The target is a bacterial DUF5615 domain-containing protein.

Target sequence: MLTMTRFYSNENFPIDLVKQLRQLGYDVLTSYDAGQANQAIEDLKVLEFAHNNSRVVITLNREDFITLHKQGKEHSGIIICKEDRDYQGQADKIHEFISTDINSLKGRLIRIKKQNQKGCVSQVFIVKEY

Starting nanobody (both chains numbered sequentially, with no antibody scheme): EVQLQESGGGLVQAGGSLRLSCAASGSTSNIYLMGWYRQAPGKQREVVAVIARTGVTNYVDSVKGRFTISRDNAKNTVYLQMNSLKPEDTAVYYCNVQFYLDVGKEEWGKGTLVTVSS

Backbone model:
């Protein structure tokens, strides 16, 4: 259920988005909190740490994590976000996805991105699963 | 404190339809997710369908195309339209709500029995 999802964010993940997720009640561990905020931590090591701690990776790093996922690396879930100043809107969309998704995120990779909708004044967040 | 009142259960022949309703009352302002779960005799309670305040829905595979969840946010009421019912759908159906804040907090209804005869 919703309350069982715990996150691990990597080094360059926006602190303002972390704050929004924590305000909703999510358990978010940052790489800084875990003492792993330094240069050149490989994405595989990020994924392994998160998995060993039963946490979903949440990151801006699209290409490397999709590659690891497609290579069959075991993980507890990956959520890829795109840089966006609408931190509350992003957190709300993540929350909506977690709340309405009736399956475990284990082994799954999803991407949250904003795109234009014809006839809309502003972009909307969408979910793509790989 | 939120109280949930289910209605609409009963006995129906296979191929028939039923509509379940669940009205939430009390401190309802923070309700975000509403849903239906079911428990057949000797089985674990399973999710049937959920609907967020935004209208986004999800369904367990076994009911897709047959069941439709909807909600009326003004009345804090969730509905489950169950069509093409099968004996396998026989269960006690429970209303559930989850709150936007306080992730993990939820409330359950007392349940309503649905019996589908062959």
């Amino acid at each position: 259920m919703l309350t069982m999802t715990r996150f691990y964010s990597n080094e360059n993940f926006p602190i303002d988005l972390v704050k929004q997720l924590r305000q909703l009640g999510y358990d978010v561990l940052t790489s800084y909190d875990a003492g792993q905020a330094n240069q050149a931590i490989e994405d595989l090591k990020v994924l392994e740490f998160a998995h060993n701690n039963s946490r979903v990776v949440i990151t801006l790093n699209r290409e490397d994590f999709i590659t690891l996922h497609k290579q069959g690396k075991e993980h507890s879930g990956i959520i890829i976000c795109k840089e966006d100043r609408d931190y509350q809107g992003q957190a709300d969309k993540i929350h909506e996805f977690i709340s309405t998704d009736i399956n475990s995120l284990k082994g799954r990779l999803i991407r949250i991105k904003k795109q234009n909708q014809k006839g809309c004044v502003s972009q909307v967040f969408i979910v793509k699963e790989y | 404190e939120v109280q949930l009142q289910e209605s609409g259960g009963g006995l129906v022949q296979a191929g028939g339809s039923l509509r379940l309703s669940c009205a939430a009352s009390g401190s309802t302002s923070n309700i975000y997710l509403m849903g239906w779960y079911r428990q057949a005799p000797g089985k674990q309670r399973e999710v049937v369908a959920v609907i967020a305040r935004t209208g986004v829905t999800n369904y367990v595979d076994s009911v897709k195309g047959r069941f439709t969840i909807s909600r009326d946010n003004a009345k804090n009421t969730v509905y489950l339209q169950m069509n093409s019912l099968k004996p396998e759908d026989t269960a006690v159906y429970y209303c559930n709500v989850q709150f936007y804040l306080d992730v993990g907090k939820e409330e359950w209804g007392k349940g309503t029995l649905v019996t589908v005869s062959s």

All structures and binding effects described here were computed, and none was measured.

## Trial 1: Y100G

Y100, in the binder's CDR3, packed against target L24 and H95 and hydrogen-bonded to D92, while its backbone bonded to H95. With Y100G, predicted binding was far weaker, and no reliable pose emerged. Glycine has neither ring nor hydroxyl and loosens the backbone, so it probably removed an anchor.

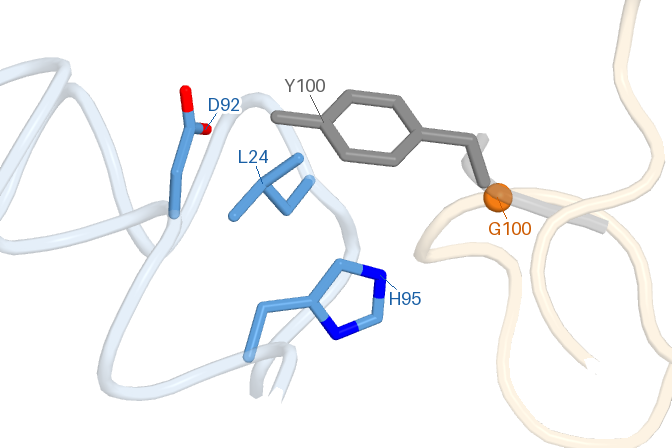
Y100G laid onto the earlier pose, with the old side chain gray, the new residue orange and target L24, D92 and H95 blue. Each close-up shows one of several predicted models, with close polar atoms joined by dashes; some don't hold up in repeat predictions, and the text doesn't count them.

## Trial 2: A52V and L101G

In CDR2, A52 only grazed target E96 and T100; in CDR3, L101 did the same at Q23 and L24. Together the mutations were predicted to be helpful, and this became the baseline. V52 packed on target T100, while G101 stayed marginal. Binder D102 gained a backbone hydrogen bond to L24, and Y100 lost its own to H95. Valine may have filled a gap, or glycine let the loop resettle; the trial could not separate them.

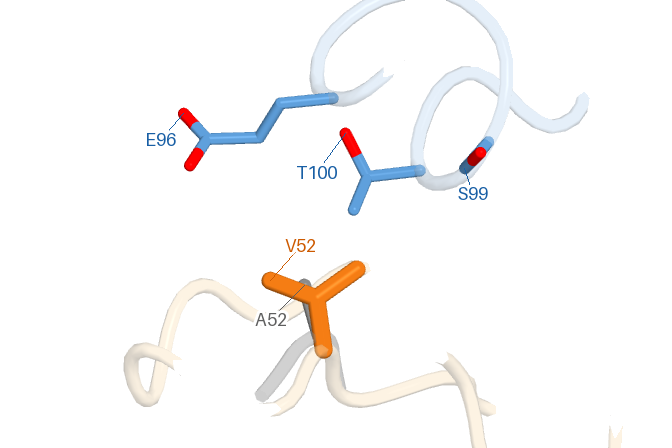
A52V beside target E96, S99 and T100.

## Trial 3: N58T and D102L

CDR2 residue N58 packed on target T100 and hydrogen-bonded to its backbone, while binder D102 made the backbone bond to L24. The predicted effect was strongly negative, leaving no dependable model of the complex. Threonine may be too short to replace the asparagine's bond, though leucine could also have disturbed CDR3.

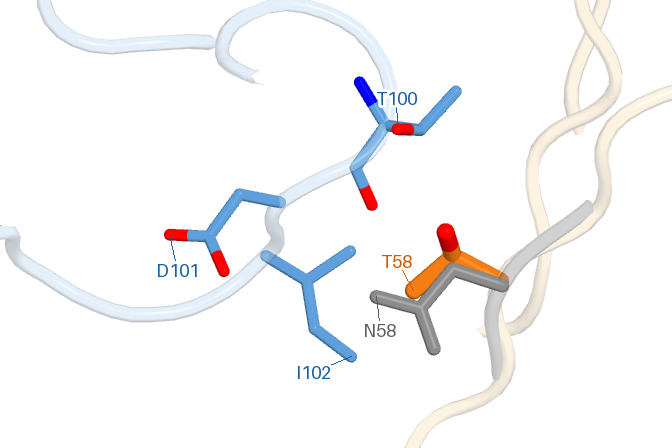
N58T laid onto the earlier pose near target T100, D101 and I102.

## Trial 4: L33T and V50T

L33 in CDR1 rested on target S99, and V50 in CDR2 on target T100. Replacing both with threonine was predicted to be very damaging, and the binder could not be placed with confidence. Either new hydroxyl may have landed where a nonpolar surface fitted better.

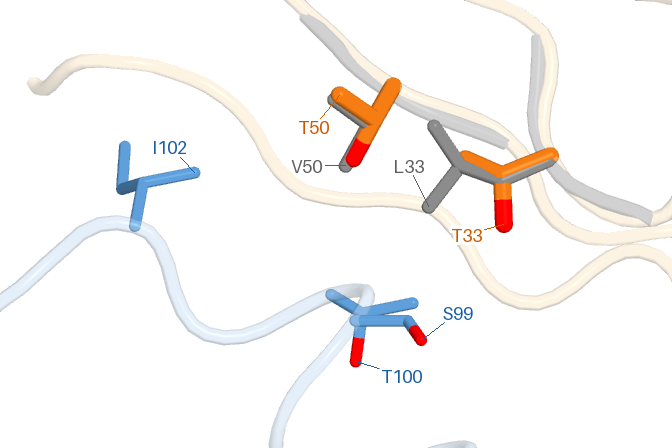
L33T and V50T laid onto the earlier pose near target S99, T100 and I102.

## Trial 5: V56K and Y100L

V56 in CDR2 lay against target E96 and T100, and binder Y100 still touched L24, H95 and D92. The modelled interaction got much weaker, with no convincing pose. Leucine, like glycine, cannot hydrogen-bond to D92 through its side chain, but the long, charged lysine may have shared the blame.

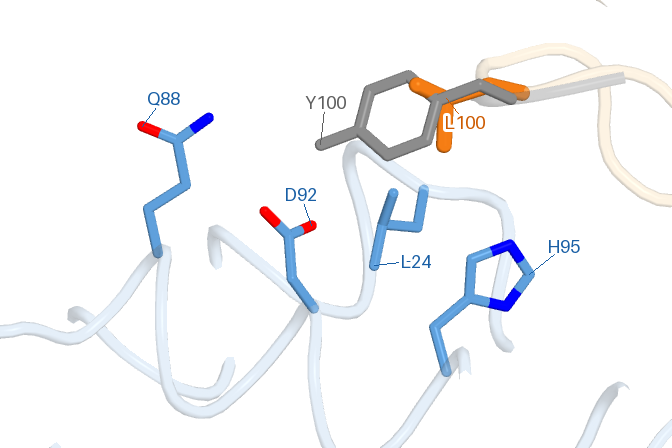
Y100L laid onto the earlier pose among target L24, D92 and H95.

## Trial 6: N58Y

This time the binder's N58, bonded to the backbone of target T100, was changed alone. Tyrosine was predicted to be very harmful, and the pose became uncertain. Its hydroxyl sits much farther out than an asparagine amide, so it probably could not make that bond, and the ring may have crowded the site.

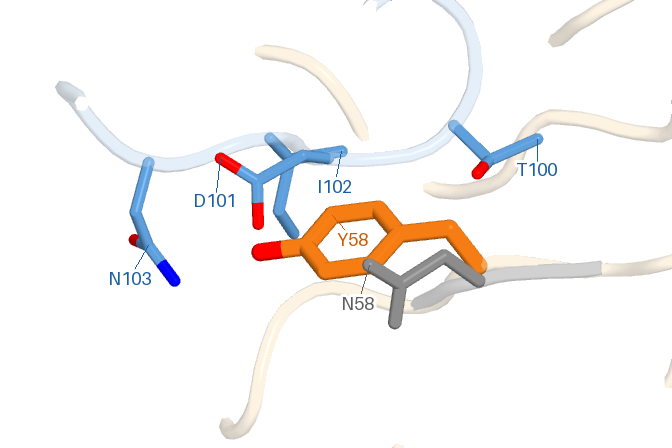
N58Y laid onto the earlier pose near target T100, D101 and I102.

## Trial 7: V52M

The binder's V52 packed on target T100. Predicted binding was much weaker with methionine, and no trustworthy pose was found. As alanine and valine had both been accommodated, the space against this helix was probably too shallow for a longer side chain.

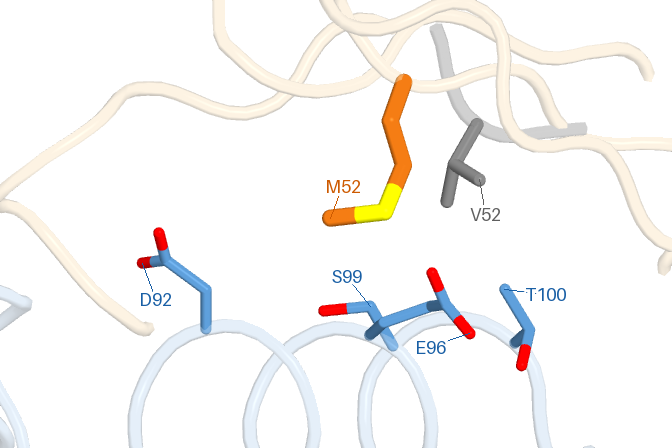
V52M beside target E96, S99 and T100.

## Trial 8: V56T and V103I

Binder V56 touched target E96 and T100; V103, in CDR3, packed on G25 and Y26 and made a backbone bond to L24. The predicted effect was negative. T56 gained a hydrogen bond to E96 but stopped packing on T100, and I103 added packing on M4 and L24. However, binder residues 102 and 103 lost their backbone bonds to L24, and binder Q98 and W108 came off target L2 and M1. The new contacts apparently did not repay those losses.

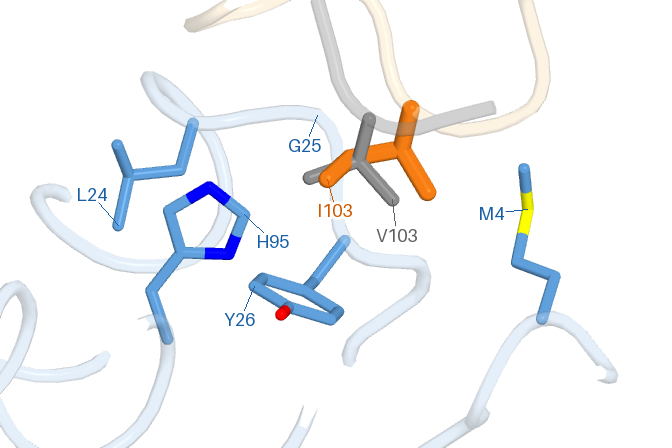
V103I among target M4, L24, G25 and Y26.

## Trial 9: V103E

The baseline's V103 sat against target G25 and Y26, its backbone paired with L24. Glutamate was predicted to be highly damaging and gave no settled pose. Putting a charge against this largely nonpolar patch would likely cost it water without providing a partner.

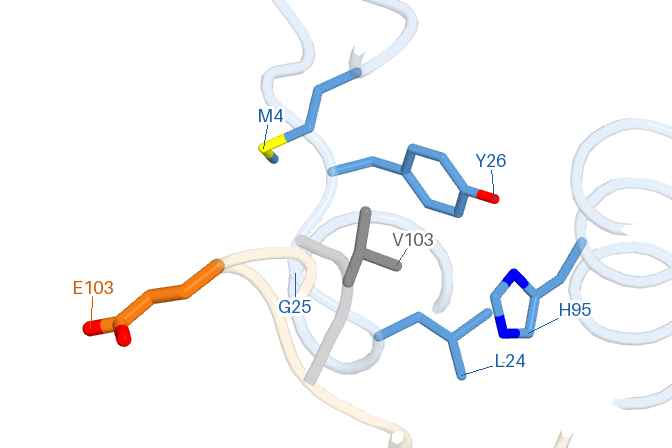
V103E laid onto the earlier pose near target M4, L24, G25 and Y26.

## Trial 10: Y32R and V56R

Y32 in CDR1 packed on target H95, and binder V56 on E96 and T100. With two arginines, the modelled interaction was far weaker and its geometry unreliable. The nearby acidic E96 evidently was not enough to make positive charge useful, perhaps because these flexible chains packed less well than the ring and valine they replaced.

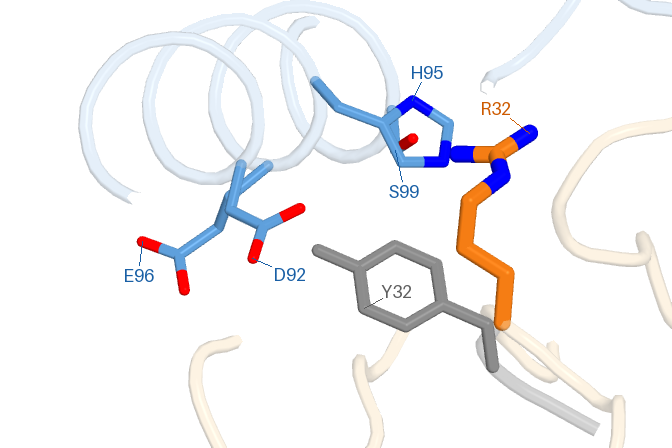
Y32R laid onto the earlier pose near target D92, H95 and E96.

## Trial 11: D102P

The binder's D102 held target L24 through a backbone hydrogen bond. Proline had a strongly negative predicted effect, and no credible pose remained. It lacks an amide hydrogen and restricts the backbone, either of which could have broken that pairing.

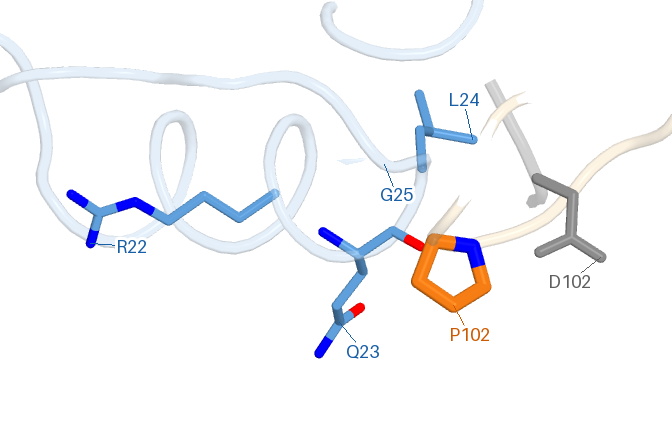
D102P laid onto the earlier pose near target Q23, L24 and G25.

## Trial 12: Y32F and T54L

Binder Y32 leaned on target H95, while T54 in CDR2 hydrogen-bonded to E96. Predicted binding became far weaker, without a well-defined pose. Each mutation removed a hydroxyl. Only the threonine's had been bonding to the target, making T54L the likelier culprit, though neither was tested alone.

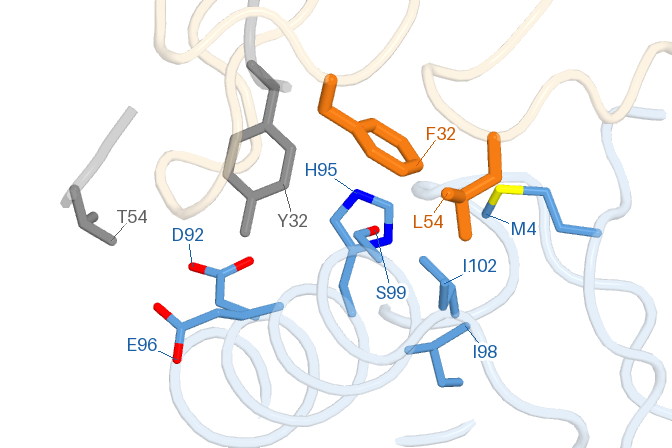
Y32F and T54L near target H95, E96 and S99.

## Trial 13: V56Q

Here the binder's V56, packed on target E96 and T100, was the only residue changed. Glutamine was predicted to be very harmful, leaving the placement in doubt. With the lysine, arginine and threonine variants, this suggested that the site preferred a compact, nonpolar side chain.

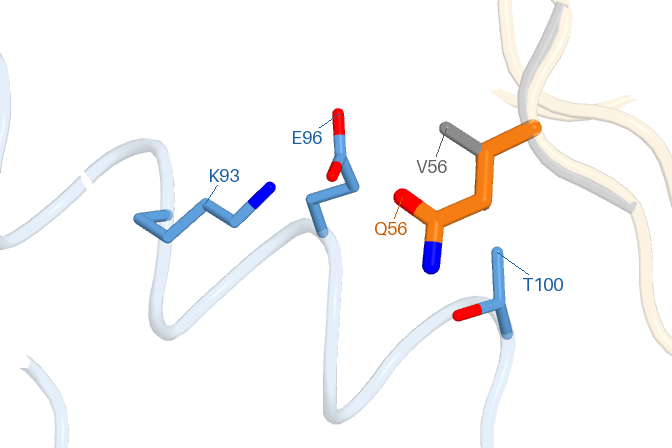
V56Q laid onto the earlier pose near target K93, E96 and T100.

## Trial 14: Y32W

Y32 in the binder's CDR1 was packing on target H95. With tryptophan, predicted binding was stronger, and the variant became the baseline. W32 packed on both H95 and E96 and hydrogen-bonded to H95 and S99, while binder V52 gained contact with E96. The indole probably suited this helix because it combines a broader face with a hydrogen-bond donor.

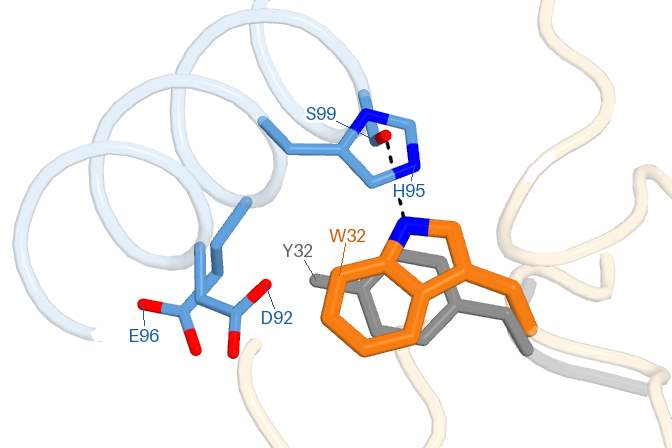
Y32W against target H95, E96 and S99.

## Trial 15: T57S and G101F

T57 in CDR2 had no lasting contact with the target, and binder G101 only brushed Q23 and L24. The pair was predicted to be advantageous and was carried forward. S57 remained out of contact, but F101 packed on L24, and binder Y100 regained its backbone bond to H95. Covering the leucine with a ring is the more obvious explanation, although an indirect contribution from serine remained possible.

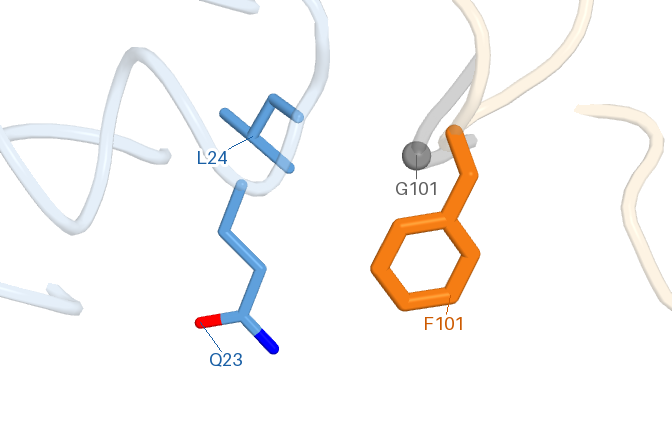
G101F beside target Q23 and L24.

## Trial 16: V103W

By now binder V103 packed on target M4, L24, G25 and Y26, and kept its backbone bond to L24. Tryptophan made the modelled interaction much weaker. W103 retained that bond and the M4 and Y26 contacts, but traded packing on L24 and G25 for H95 and S99. Binder Y100 also stopped packing on D92. The large ring probably did not fit the valine's niche and disturbed its neighbors.

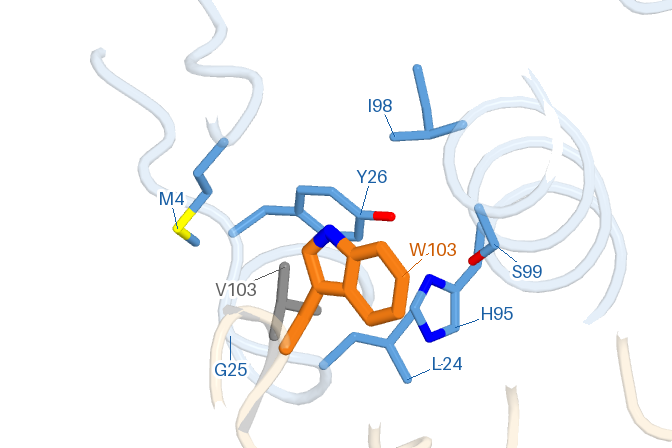
V103W among target M4, L24, Y26, H95 and S99.

## Trial 17: N58T and V103L

Binder N58 bonded to the backbone of target T100 and packed on T100 and I102, while V103 occupied the patch from M4 and L24 to Y26. The predicted effect was severely negative, with no secure pose. A lost asparagine bond or a poorly fitting leucine could each explain it.

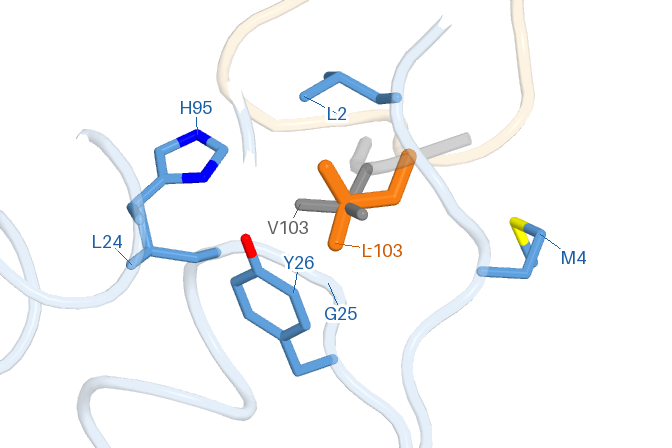
V103L near target M4, L24, G25 and Y26.

## Trial 18: W32T

The binder's W32 covered target H95 and E96 and hydrogen-bonded to S99. Threonine was predicted to be highly damaging, and the complex could not be modelled reliably. It was probably too small to supply either the packing or the reach to S99.

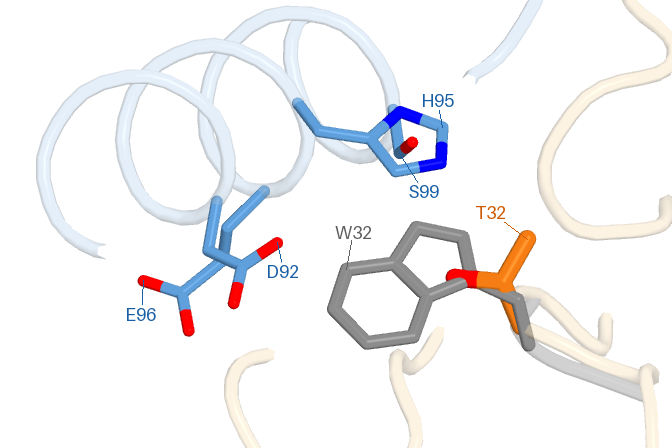
W32T laid onto the earlier pose near target H95, E96 and S99.

## The final design

The best design was the baseline from trial 15, differing from the start by Y32W, A52V, T57S and L101F. Its predicted binding was much stronger than the starting nanobody's, and its interface was modelled with confidence.

Final sequence: EVQLQESGGGLVQAGGSLRLSCAASGSTSNIWLMGWYRQAPGKQREVVAVIVRTGVSNYVDSVKGRFTISRDNAKNTVYLQMNSLKPEDTAVYYCNVQFYFDVGKEEWGKGTLVTVSS

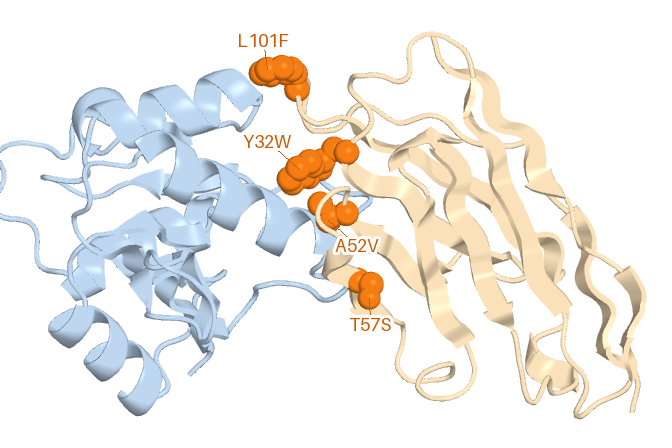
The final complex, with the target pale blue, the binder pale orange and the side chains that differ from the start as orange spheres.

## What this target wants

Along the target helix from D92 to T100, the predictions favor close packing with well-placed hydrogen bonds. On the binder, that means tryptophan at 32 for H95, E96 and S99, tyrosine at 100 for D92, H95 and L24, and compact valines at 52 and 56. They also favor N58 for the backbone of target T100. Binder L33, V50 and the E96-bonding T54 seem worth keeping, though each was changed only in a pair.

Around target L24, they favor a CDR3 that pairs its backbone through 102 and 103, with valine at 103 and, less certainly, phenylalanine at 101. They disfavor proline at 102, larger or charged residues at 103, long side chains at 52, polar ones at 56, and loss of the rings at 32 and 100. A new contact was not enough in these models when established packing or backbone bonds were lost with it.